A phenylalanine on a surface loop marked this site, with a histidine-bearing strand and an acidic loop nearby. The target was a bacterial thioredoxin domain-containing protein, and the binder a 63-residue miniprotein built around two interface helices. Every structure and binding effect here, however plausible, was computed rather than measured.

Target sequence: MNEPSPTLAAPPVRGTFDLIDHNGHEVNGRTYRGKYVIIFFGFTHCKAICPRALSRLSVVLHRLGPRAERIQPLYVTVDPRRDTPAVMKEFLASSYPRFTGLTGSTQQIEWAKRSFRVFSTEVSDQGEPDGYRMPHSAFTYVLGPNGCYLTHFTDAVEEDELTTALLSIVE

Starting binder: MSKRERKREFIQLLKIAAEHFREFYSPDDLDDFFDFMLRTLPRDGFDPAELAEIRDLRARARQ

That phenylalanine was the target's Phe119. Each step altered the parent, the best binder so far, and substitutions were carried forward only if they improved on it. Substituted residues always belonged to the binder, and their contact partners to the target.

## Step 1: Leu41

We begin with leucine 41 to asparagine, where the leucine grazed Thr154. Per the run, this appeared to compromise binding. Asn41 made no lasting contact, and salt bridges to Glu161 and Arg114 disappeared. Leucine may have helped seat the second helix.

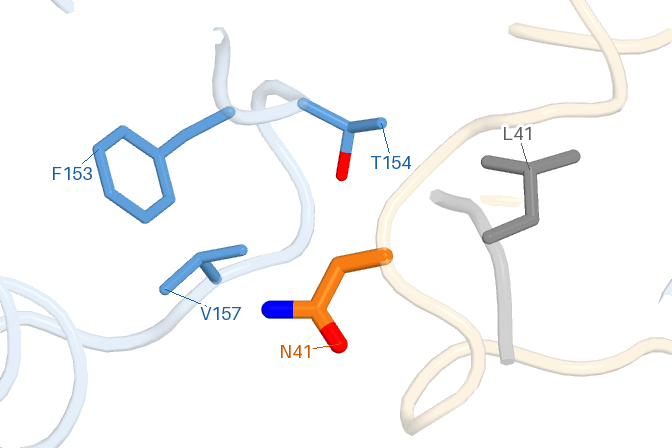
Leucine 41 to asparagine near Thr154, with the old side chain gray, the new orange and target residues blue. In every panel, a dashed line is a polar contact in that particular model; the discussion ignores those that don't recur across predictions.

## Step 2: Phe21 and Thr40

Phenylalanine 21 to arginine came with threonine 40 to leucine. Phe21 had rested against Phe119, and Thr40 had hydrogen-bonded to His152. What the pair did to predicted binding was weaken it greatly. No reliable complex emerged; losing either the ring or the hydroxyl could have been responsible.

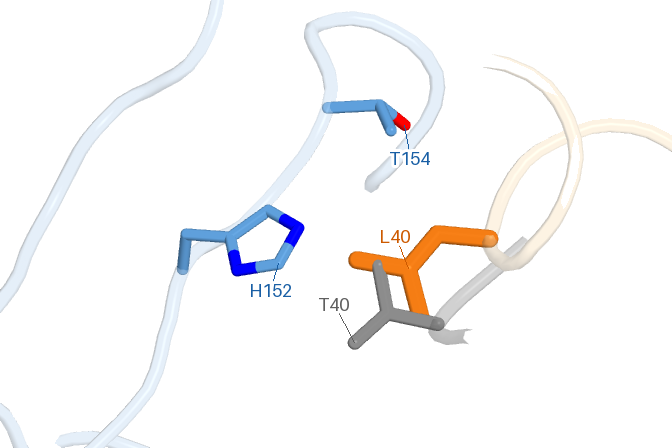
Threonine 40 to leucine beside His152 and Thr154.

## Step 3: Phe10 and Ala17

Phenylalanine 10 to tyrosine accompanied alanine 17 to isoleucine. Phe10 had touched Phe139 and Thr154, and Ala17 had touched Phe119. Following these substitutions, modelled binding was essentially unaltered. Tyr10 instead met Ile49 and hydrogen-bonded to the Ser137 backbone, while Ile17 added Pro135 and His136. Gains and losses perhaps cancelled.

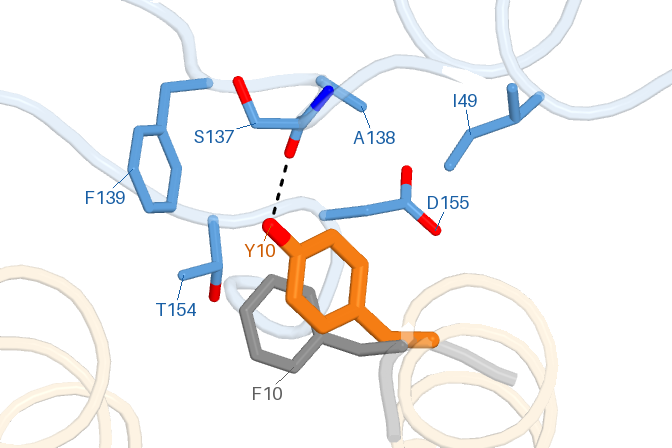
Phenylalanine 10 to tyrosine among Ile49, Ser137 and Phe139.

## Step 4: Arg6 and Asp44

Next came arginine 6 to phenylalanine and aspartate 44 to valine. Arg6 had bonded to the Asp155 backbone and paired with Glu158; Asp44 had hydrogen-bonded to Thr154. With both, engagement was expected to be severely impaired. The binder found no dependable placement, plausibly because neither hydrophobic side chain could supply those bonds.

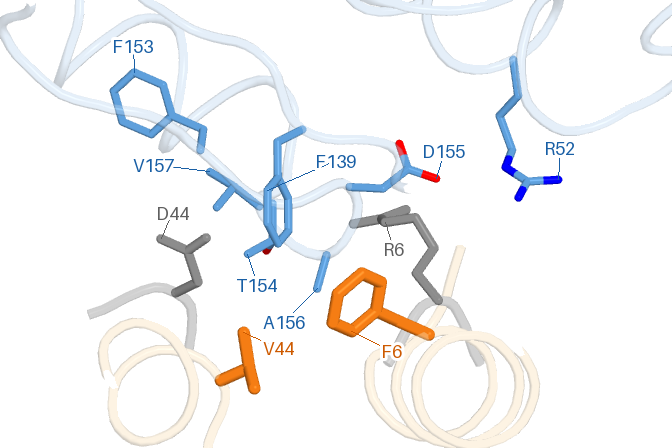
Arginine 6 to phenylalanine and aspartate 44 to valine around Thr154 and Asp155.

## Step 5: Lys3 and Met37

Lysine 3 to asparagine joined methionine 37 to threonine. Lys3 had bonded to the Ala156 backbone and paired with Glu161, while Met37 lay against Phe139. The pair appeared to compromise computed binding. Asn3 kept the hydrogen bond without the salt bridge, and Thr37 still reached Phe139. Lost charge or a shorter side chain at 37 could explain it.

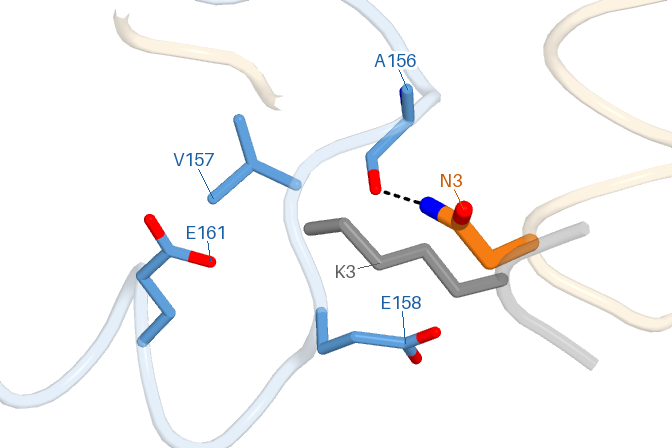
Lysine 3 to asparagine near Ala156, Glu158 and Glu161.

## Step 6: Lys3 and Phe33

Lysine 3 to tyrosine, at that same acidic loop, came with phenylalanine 33 to methionine, whose original ring met Phe139. Their predicted effect was to weaken binding sharply. Without a trustworthy model of the complex, the lost charge and lost ring could not be separated.

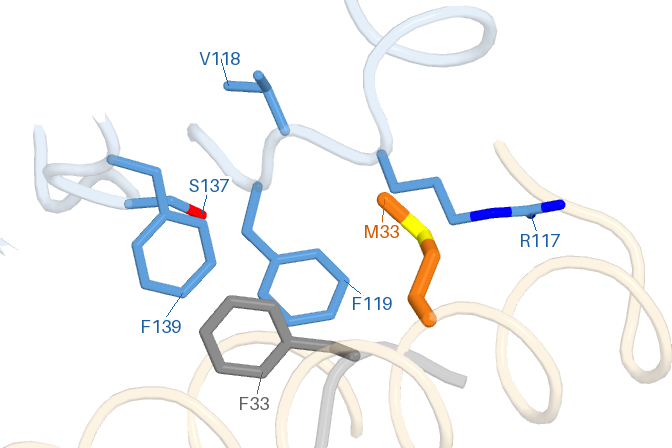
Phenylalanine 33 to methionine near Phe119 and Phe139.

## Step 7: Arg6

Arginine 6 to glutamate reversed the charge facing Asp155 and Glu158. Following this substitution, predicted binding was reduced. The binder shifted, and Glu6 hydrogen-bonded to Thr154 and touched Ala156. Repulsion from the acidic loop was the likely cause.

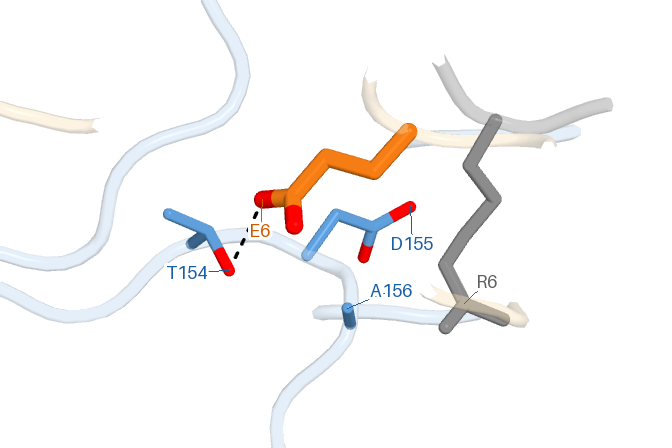
Arginine 6 to glutamate near Thr154 and Asp155, with the old binder laid onto the new pose.

## Step 8: Phe46

Phenylalanine 46 to methionine replaced a loop residue lying against Thr154 and Ala156. Engagement was expected to be greatly impaired. No convincing arrangement was found, suggesting that the rigid ring helped brace this edge of the interface.

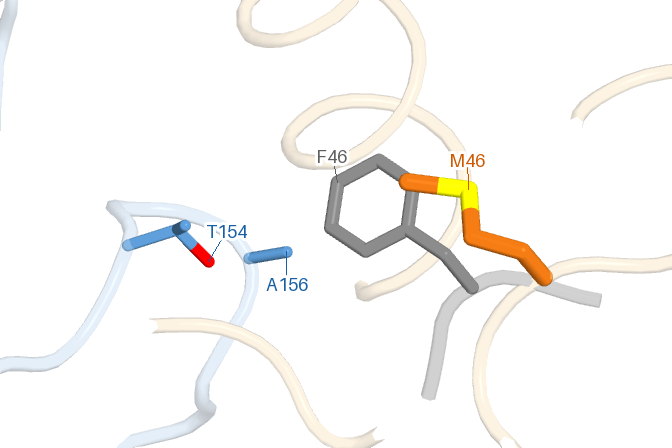
Phenylalanine 46 to methionine near Thr154 and Ala156, laid onto the earlier pose.

## Step 9: Leu13 and Arg43

Leucine 13 to isoleucine accompanied arginine 43 to threonine. Leu13 had brushed Ile49, His136 and Ala138; Arg43 had hydrogen-bonded to Thr151 and the His152 backbone. Per the run, binding appeared badly compromised, leaving the placement uncertain. Threonine probably lacked arginine's reach, though both new residues were also β-branched, which suits helices less well.

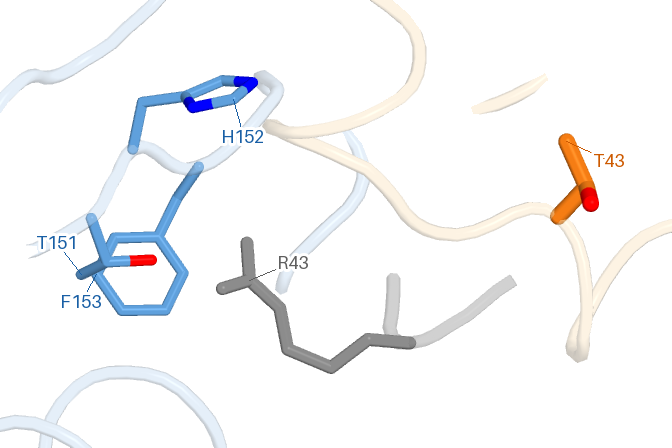
Arginine 43 to threonine near Thr151 and His152, laid onto the earlier pose.

## Step 10: Glu9

Glutamate 9 to phenylalanine altered the salt-bridge partner of Arg52. What it did to modelled binding was weaken it. Phe9 settled against Ile49 and Arg52, but nonpolar contact apparently could not replace the charge pair.

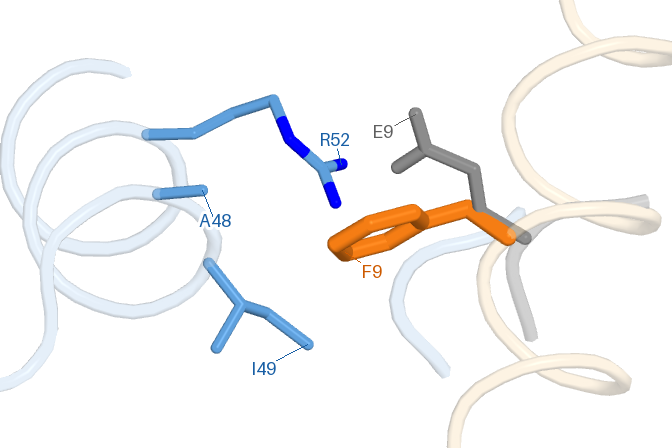
Glutamate 9 to phenylalanine beside Ile49 and Arg52.

## Step 11: Thr40

Threonine 40 to serine trimmed a methyl from the residue bonded to His152. Afterwards, computed binding was reduced. Ser40 kept the hydrogen bond, but contacts loosened elsewhere, at Phe119, Phe139 and Tyr141. Threonine's shape seemed to matter alongside its hydroxyl.

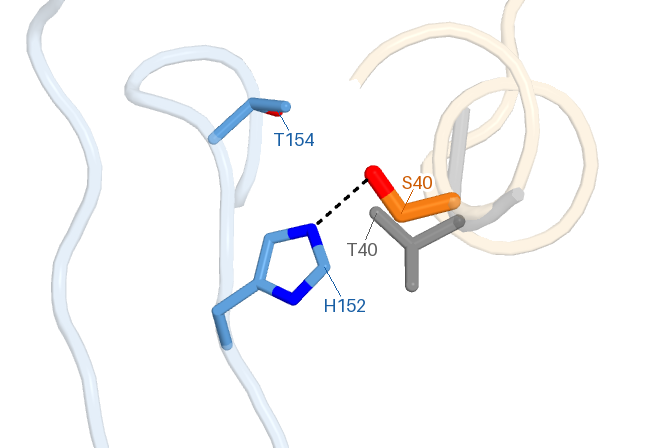
Threonine 40 to serine beside His152 and Thr154.

## Step 12: Leu41

Leucine 41 to tyrosine revisited the residue skimming Thr154. With it, engagement was expected to be impaired. Tyr41 only grazed Ala156, and the binder shifted, losing the Glu161 salt bridge. Together with the asparagine result, this suggested that leucine's fit mattered more than its direct contact.

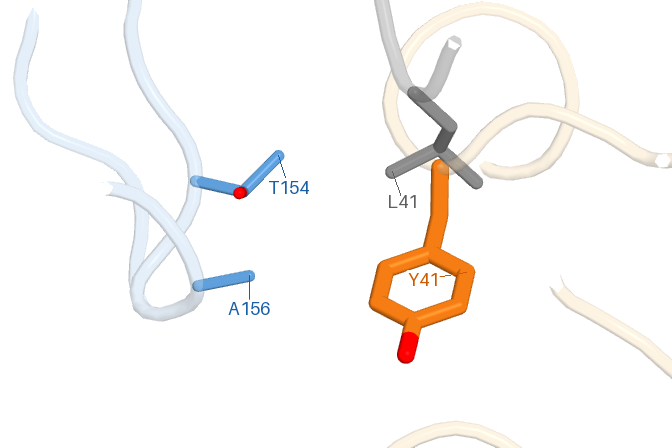
Leucine 41 to tyrosine near Thr154 and Ala156.

## Step 13: Arg39

Arginine 39 to phenylalanine changed a residue resting against Pro12. Per the run, this appeared to boost binding, and the variant became the parent. Phe39 met Pro6, also near the target's N-terminus. Aromatic rings stack well on prolines, which probably suited this stretch better than a charge.

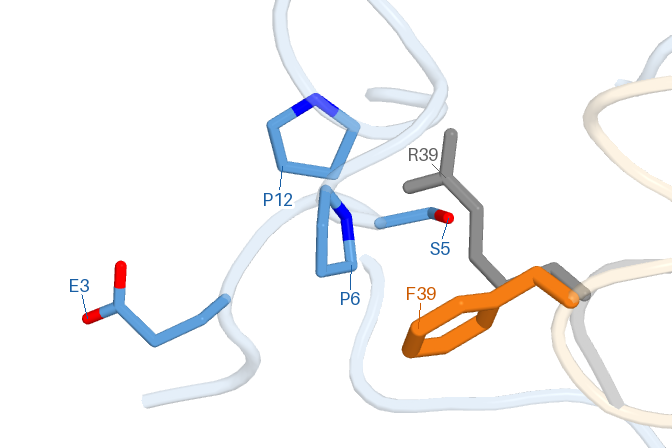
Arginine 39 to phenylalanine near Pro6 and Pro12.

## Step 14: Glu9 and Phe36

Glutamate 9 to leucine came with phenylalanine 36 to leucine. Glu9 had paired with Arg52 while lying near the like-charged Asp155; Phe36 had nestled among Val13, Arg117, Tyr141 and His152. Their predicted effect was to weaken binding greatly. The binder shifted, Leu9 scarcely reached Arg52, and Leu36 lost Val13 and Tyr141 while gaining Pro11 and Phe139. The missing salt bridge and smaller side chain may both have contributed.

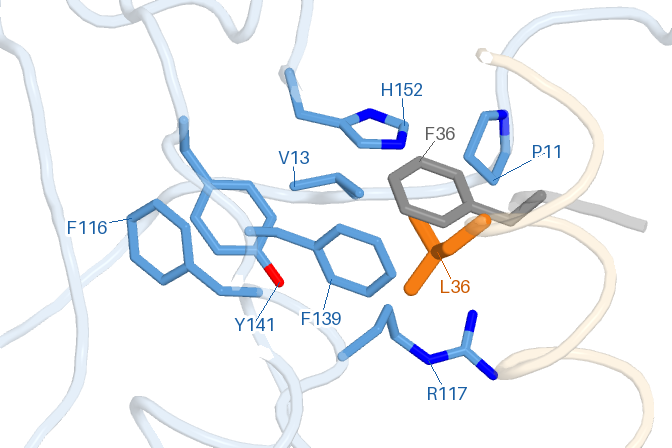
Phenylalanine 36 to leucine among Val13, Arg117, Tyr141 and His152.

## Step 15: Lys3 and Phe46

Lysine 3 to alanine joined phenylalanine 46 to methionine. Lys3 had engaged Ala156, Glu158 and Glu161; Phe46 had covered Thr154 and Ala156. Following both, modelled binding was reduced. Ala3 retained only Glu158, and Met46 just brushed Ala156. The contacts did not explain why this drop was milder than with Met46 alone on the earlier parent.

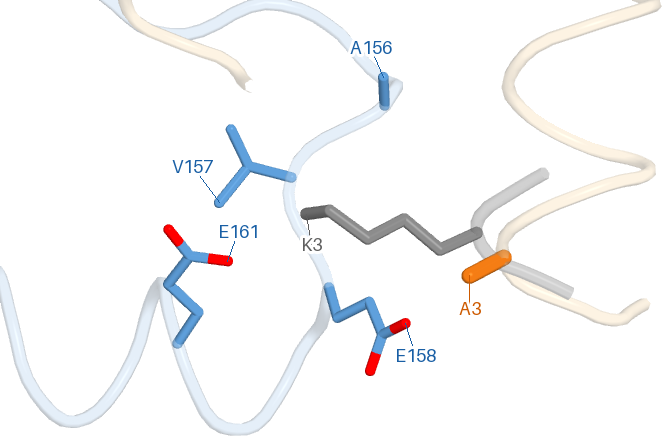
Lysine 3 to alanine near Ala156, Glu158 and Glu161.

## Step 16: Arg22 and Asp29

Arginine 22 to alanine accompanied aspartate 29 to glutamate. Arg22 had no persistent partner, while Asp29 paired with Arg114. With both, engagement was expected to be greatly enhanced, and this became the parent. Glu29 kept the salt bridge and also lay against Arg114, while Ala22 stayed clear of the target. Binder Leu13 gained Phe119, though Lys3 lost Glu161. Glutamate's reach or alanine's helix preference may have helped; neither was tested alone.

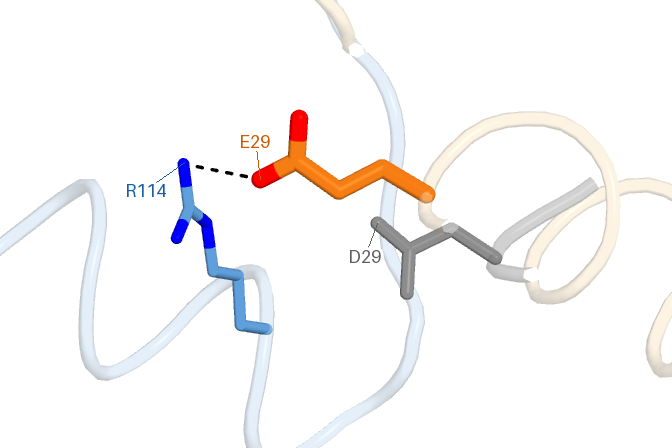
Aspartate 29 to glutamate beside Arg114.

## Step 17: Ile16

Isoleucine 16 to methionine altered a residue touching Val123. This appeared neutral for predicted binding. Met16 kept Val123 and added Arg133 and Pro135, perhaps too peripherally to offset its flexibility.

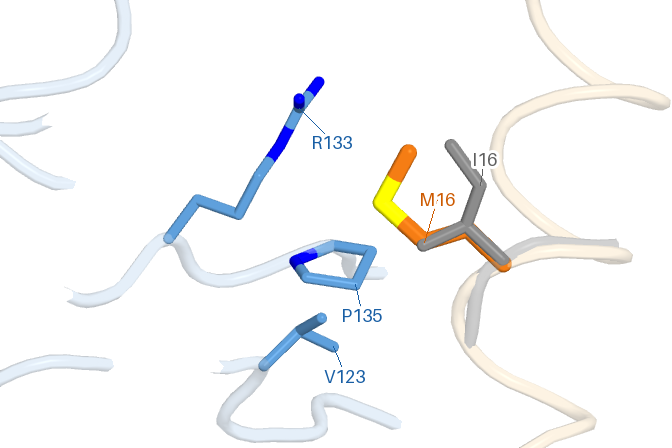
Isoleucine 16 to methionine near Val123, Arg133 and Pro135.

## Step 18: Phe33 and Phe46

Phenylalanine 33 to threonine came with phenylalanine 46 to tyrosine. Phe33 had spanned Arg117, Val118 and Phe119, while Phe46 now only skimmed Thr154 and Ala156. What they did to computed binding was leave it much as it was. Thr33 kept just Phe119, and Tyr46 preserved the ring and its light contacts. Binder Met37 and Leu41 gained Phe139, possibly compensating.

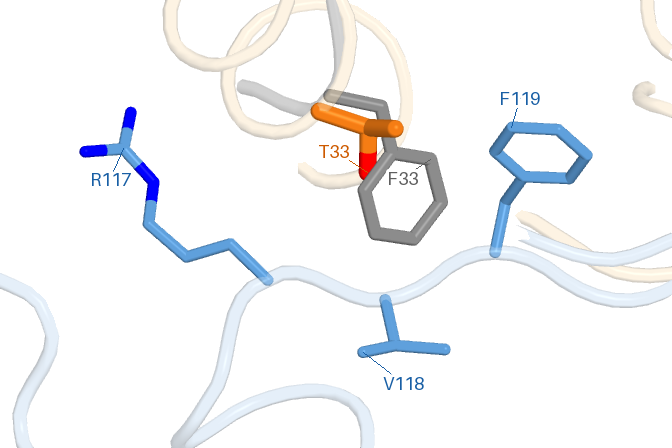
Phenylalanine 33 to threonine beside Arg117, Val118 and Phe119.

## What the target wanted

The best design came from step 16, carrying arginine 22 to alanine, aspartate 29 to glutamate and arginine 39 to phenylalanine. Its predicted binding far exceeded the start's, with a confidently modelled interface.

Final binder: MSKRERKREFIQLLKIAAEHFAEFYSPDELDDFFDFMLFTLPRDGFDPAELAEIRDLRARARQ

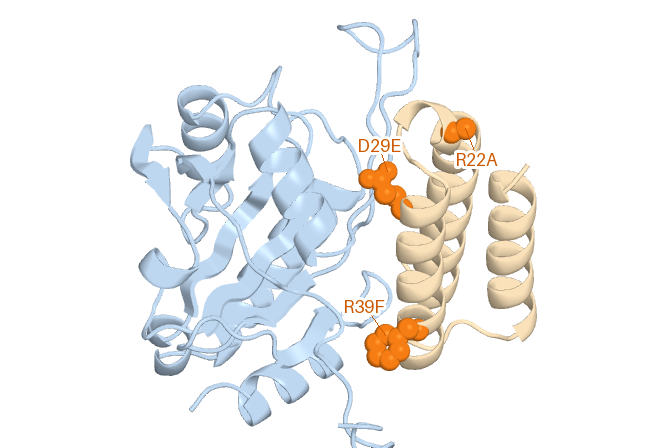
The final complex, with the target pale blue, the binder pale orange and substituted side chains as orange spheres.

The predictions favored a hydrophobic core, with binder Phe10, Leu13, Ala17, Phe21, Phe36 and Met37 over the target's Phe119, Phe139 and their neighbors, and an aromatic at 39 by the N-terminal prolines. Along the target's strand, they favored Thr40 at His152, the long Arg43 at Thr151 and Asp44 at Thr154. Around the rim, they favored complementary charge: Arg6 facing Asp155, Glu9 facing Arg52, and Glu29 and Asp32 facing Arg114 and Arg117. Some of these preferences rested only on contacts or paired substitutions.

Positions 10, 16, 17 and 33 tolerated some change, without predicted gain. The models argued against an acid at 6, a hydrophobic residue at 9, serine at 40, or giving up Lys3, Leu41 or the ring at 46.